# Mutating a minibinder against an Aliivibrio fischeri deaminase

The surface this binder covers has two main parts: a helix carrying basic and hydrophobic side chains, and a neighbouring strand with backbone groups available for hydrogen bonding. It belongs to the uncharacterized deaminase in the luxG 3' region of Aliivibrio fischeri.

Target sequence: MISKWAKRFFQMAELVGSWSKDPSTQVGAVITKHNRIVSVGFNGYPHGVSDSADTDEREIKYLKTLHAEENAILFAKRDLEGCDIWVTHFPCPNCAAKIIQTGISKVYCPEQTEDFLSRWGEKIQVSQDMFSQAGVEVTWLPLDILK

Starting binder, 82 residues: NMQIETETYKIDVVEDPYYGPIFIEIPDKNDDLLLLVMYPDGKAKVYKWDDEEETFLLLNKKQVEEYRPVLVKYFPDIYKKV

Structure prediction before any mutation:
Amino acid sequence: MISKWAKRFFQMAELVGSWSKDPSTQVGAVITKHNRIVSVGFNGYPHGVSDSADTDEREIKYLKTLHAEENAILFAKRDLEGCDIWVTHFPCPNCAAKIIQTGISKVYCPEQTEDFLSRWGEKIQVSQDMFSQAGVEVTWLPLDILK
Amino acid sequence: NMQIETETYKIDVVEDPYYGPIFIEIPDKNDDLLLLVMYPDGKAKVYKWDDEEETFLLLNKKQVEEYRPVLVKYFPDIYKKV
């Protein structure tokens, strides 16, 4: 049974993601310990990097964009050993590596859509393998229970 | 980022120091939960967890007034921003 706190933290991650200006995908992340919020993050450009309506190519925008998980980790400004992270979208391998290296021990993520899995499934499998090897627990939140 | 413990409330203040909203979690003693979001443009939103709907509901100005004692004590300008 999904706990009331799991529903609360996931909805907080969705709210955080709604702050993203990304035209394609708005991603949110919440880091917690002992059922208290430690940090939040959403995907976007770093502070001071212009996001005005310029003509950056998609590849350039990709290089400039921090992921929600990266921002949540960076903004925490404390030790994250044993924390949980709640994400709206499953971490890519680069973010998975950072989650592992900070000592975050649990990842909570909703079950992903078939469309998302068809496009990102191989990278998601890399992240899952890394989490498994590192002993990071992954909990998939069933979509029907979240709403 | 800051955690405050009072006799009645736990208050977690989480912020993106540059651009993001200030995100404030106020868990209370009875497993209730308020979220206060203060945006860079000076506006604020207050949400309350609703056990029946199993979701955060945005409070209107009248509903925010029910929490005046805790909000005035810790976030005195909130009513101008809601």

On the helix, binder W49 and F56 lie against target R8 and Q11, while binder D31, D51 and E54 pair with nearby positive charges. On the strand, binder E5 and D12 form salt bridges with target R36. Binder F23 spans both regions, touching target M12, W19, I37 and V40.

All structures and outcomes here are computed, not measured, so they may be mistaken. Each mutant is compared with the template, meaning the best design so far, and residues belong to the binder unless marked as the target's.

## T55K

T55K is predicted to be neutral. On strand 6, threonine hydrogen-bonds to target Q11, whereas lysine simply rests against it. That side-chain bond therefore looks dispensable, but the template keeps T55.

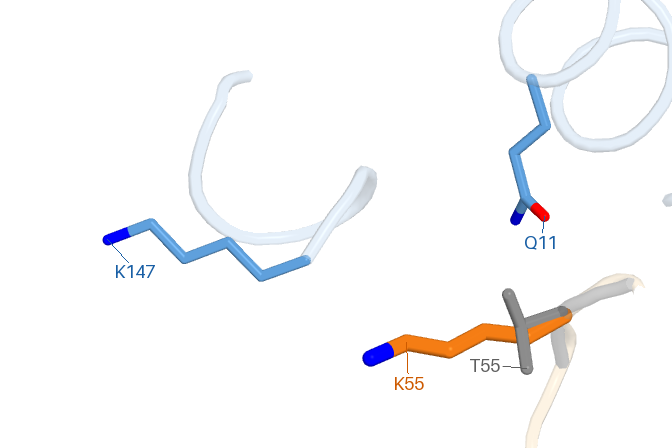
T55K near target Q11 and K147, with the old side chain in gray, the new one in orange and target residues in blue. Throughout, dashed lines are the polar contacts of just the one model drawn; only those that persist from model to model count as bonds in the text.

## P21S

With P21S, the modelled interaction is essentially unchanged, and the mutation is not kept. Both proline and serine at this strand 3 position touch target W19, suggesting that the contact does not need proline's rigid ring.

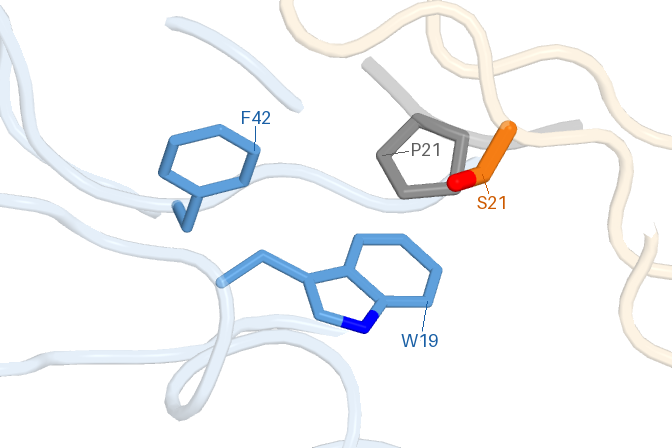
P21S beside target W19 and F42.

## E54Y + F56D

This pair brings a large predicted loss and is dropped. In the template's strand 6, E54 forms a salt bridge with target K7, F56 lies across target R8, Q11 and M12, and both backbones hydrogen-bond to target Q11.

The mutant cannot be placed reliably, so its contacts are unknown. Removing a charge pair and putting a carboxylate in an aromatic ring's place could each be costly, but their effects are not separated.

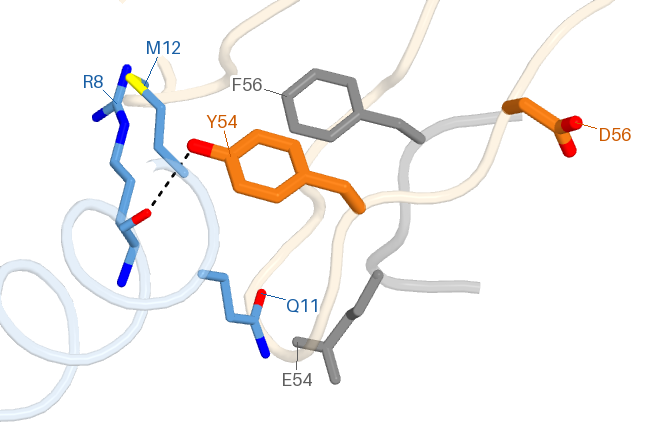
E54Y + F56D with target R8, Q11 and M12, the old binder overlaid on the new pose.

## P40A + T55K

The modelled interaction gets stronger with P40A + T55K, which becomes the template. P40 on strand 4 has no stable target contact, while alanine just grazes target W19. K55 again trades the hydrogen bond to target Q11 for packing. Elsewhere, L34 reaches target R8 and M38 reaches target L15, although D31 loses its salt bridges.

Since T55K alone is neutral, P40A probably makes the difference, alone or together with the lysine. Removing proline restores a backbone NH and may let the strand settle differently against the helix.

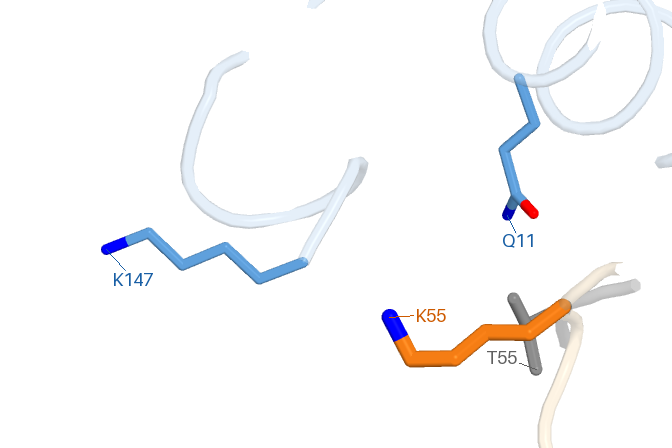
T55K with target Q11 and K147.

## T8I + L34A + K55I

This combination is predicted to be deleterious, so the template stands. Loop position 8 has no steady target contact with either residue, and I55 touches target Q11 as lysine does. On strand 4, alanine loses leucine's packing against target R8, and the binder shifts on the target. The shortened side chain is a plausible cause, though it is not tested alone.

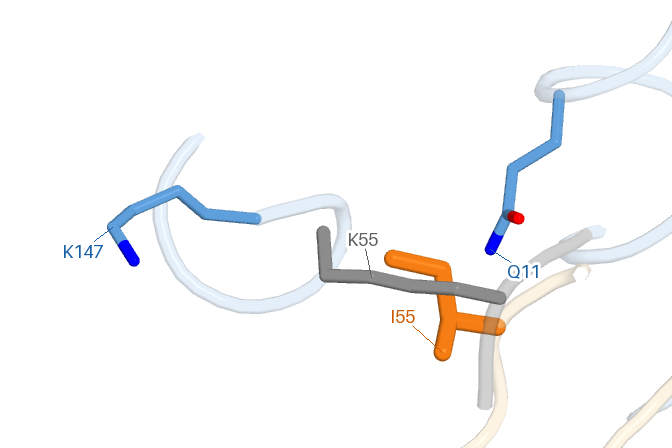
K55I with target Q11 and K147.

## Y47W

Y47W probably makes the modelled interaction weaker and is set aside. Tyrosine on strand 5 sits against target L15, which the larger tryptophan only brushes. M38 also loses contact with target L15 and W19, so the indole may disturb nearby packing in this template.

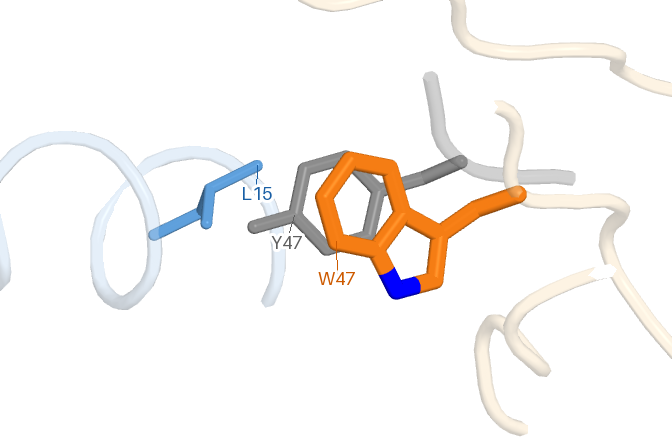
Y47W next to target L15.

## Y19R + E25K + Y47W

Together these give a predicted gain, and all three are carried forward. On strand 3, Y19 only skims target H47, whereas arginine lies against target W19 and hydrogen-bonds to its backbone. K25 gives up glutamate's contact with target I37. This time W47 retains the packing against target L15, and E5 gains a salt bridge with target R36.

Arginine's reach and hydrogen-bond donors suit an exposed backbone carbonyl, but no single mutation can take the credit. Tryptophan's fit appears to depend on its context.

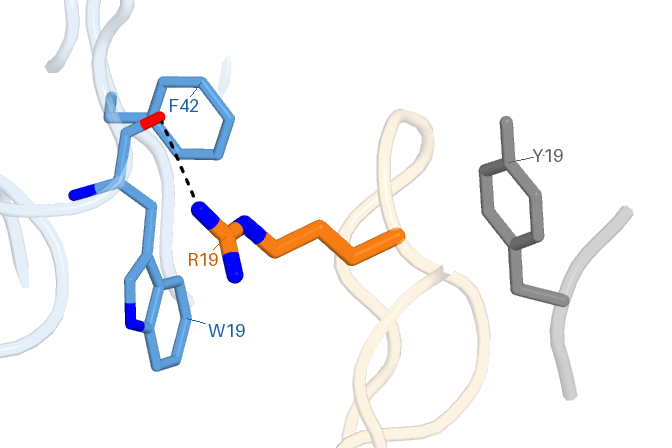
Y19R with target W19 and F42, the old binder overlaid on the new pose.

## W47Y + K55I

The modelled interaction gets far weaker with W47Y + K55I, and neither is kept. In the template, W47 rests on target L15 and K55 hardly reaches target Q11. The mutant has no dependable binding geometry to compare. Earlier templates accommodate Y47, and these contacts do not explain so large a drop.

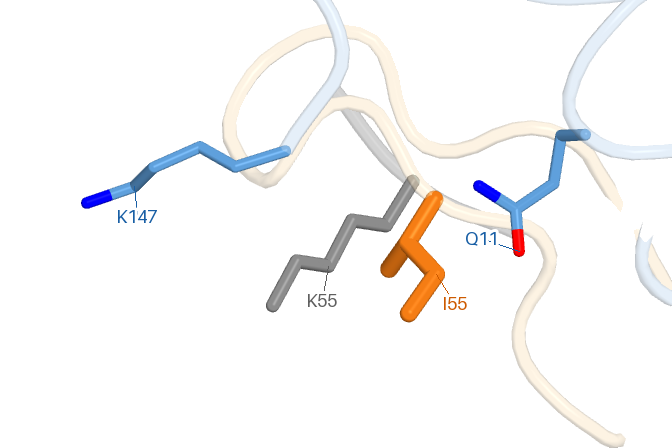
K55I near target Q11 and K147.

## W49F

W49F brings neither a predicted gain nor a loss, so W49 stays. Tryptophan on strand 5 spans target K4, K7, R8 and Q11, while phenylalanine covers only target R8 and Q11. The smaller ring may preserve the most useful part of the contact.

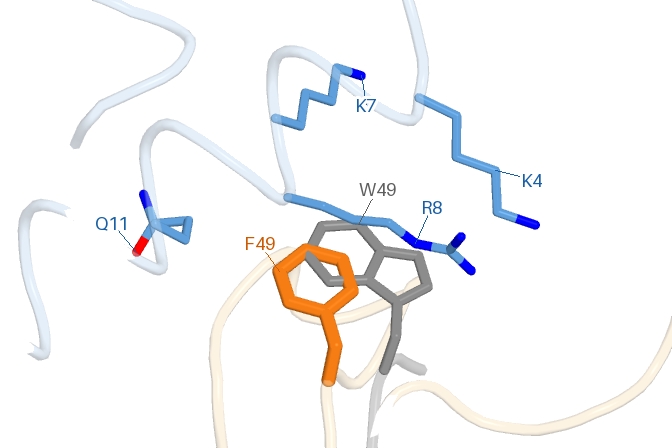
W49F among target K4, K7, R8 and Q11.

## P21I + Y67H + K81H

This mutant is predicted to be neutral and is not adopted. The positions lie in strand 3, the binder's helix and a loop, respectively. None holds a steady target contact before or after mutation, which fits the outcome.

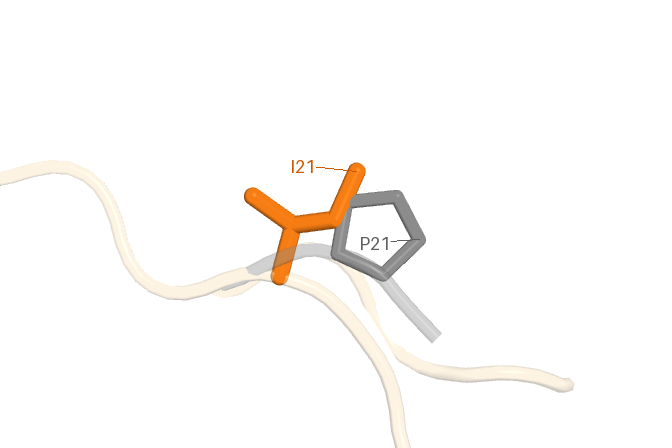
P21I, with no target residue close enough to draw.

## P27E

P27E is predicted to be beneficial and joins the template. Proline on strand 3 makes no lasting target contact, whereas glutamate lies against target W5. Farther away, Q3 gains a hydrogen bond to the backbone of target I37, and the I4 backbone gains one to target R36.

E27 forms no salt bridge with the target, so the benefit may come from its methylene groups meeting the indole, or from freeing the backbone of proline.

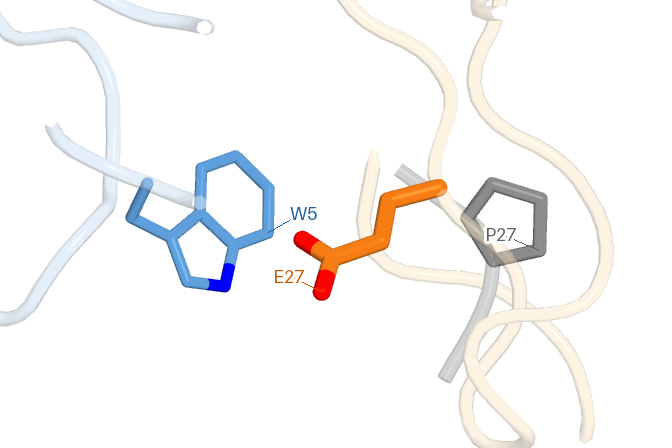
P27E beside target W5.

## E53K + K55T

The modelled interaction holds level with E53K + K55T, leaving the template as it is. Loop position 53 has no steady partner with either charge. T55 replaces lysine's glancing contacts with a hydrogen bond to target Q11, again suggesting that this bond adds little.

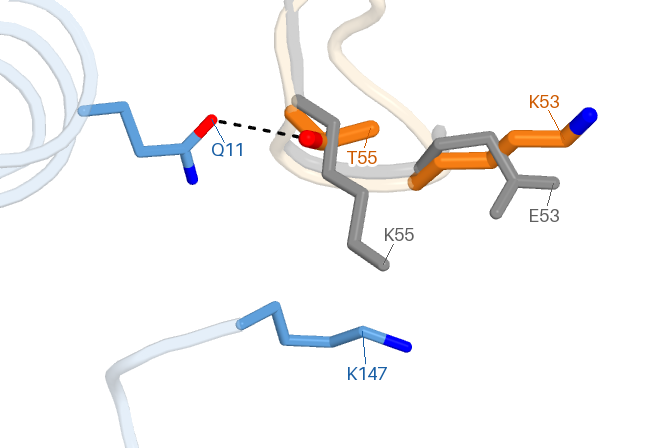
E53K + K55T with target Q11 and K147.

## Y18H + W47M

Little change is predicted for Y18H + W47M, and the pair is not retained. Histidine preserves the loop's contact with target H47, and methionine takes over the packing against target L15. A flexible hydrophobic side chain seems able to stand in for the ring at position 47.

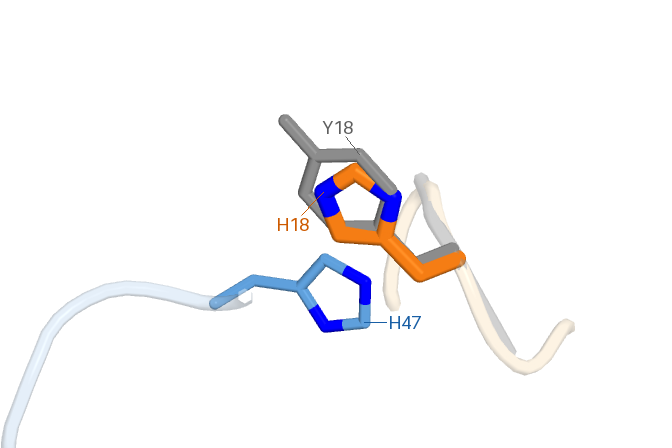
Y18H next to target H47.

## K10A + F23L + K55I

These mutations are predicted to be neutral together, and the template is unchanged. On strand 2, alanine still touches target R36, as K10 does. F23 reaches target M12, V16, W19, I37 and V40, but leucine keeps only target W19. I55 packs against target Q11, which lysine only grazes.

Removing a positive charge near target R36 might offset the lost packing, though that is untested. The result also shows that I55 is tolerated in some combinations.

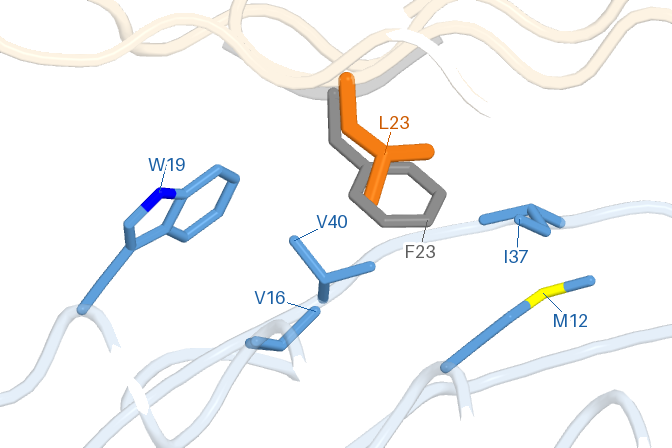
F23L with target M12, V16, W19, I37 and V40.

## What the predictions favor

The best design is the P27E mutant, which carries Y19R + E25K + P27E + P40A + Y47W + T55K and shows a large predicted gain over the start.

Final sequence: NMQIETETYKIDVVEDPYRGPIFIKIEDKNDDLLLLVMYADGKAKVWKWDDEEEKFLLLNKKQVEEYRPVLVKYFPDIYKKV

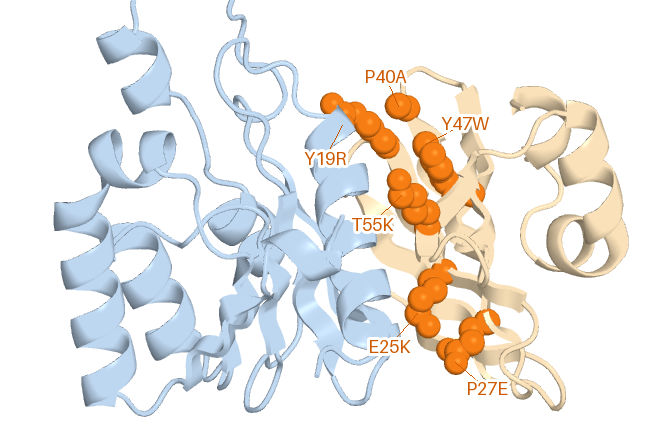
The final complex, with the target in pale blue, the binder in pale orange and side chains that differ from the start as orange spheres.

Along the target helix, the predictions favor hydrophobic packing bordered by acids. Binder L34, L36, M38, W47, W49 and F56 together cover target W5, R8, Q11, M12, L15 and W19, while binder D31, D51 and E54 pair with target K4, R8 or K7. Along the target strand, they favor acids at binder positions 5 and 12 for target R36, supported by hydrogen bonds involving both backbones. Binder F23 links the two regions.

Position 49 accepts a smaller aromatic ring, and in the combinations tried, 47 accepts methionine and 23 accepts leucine. Position 55 shows no clear preference. The predictions favor replacing proline at 27 and probably at 40. The changes to avoid, each seen only in combination, are losing the acid at 54 together with the ring at 56, trimming L34 to alanine, and pairing W47Y with K55I.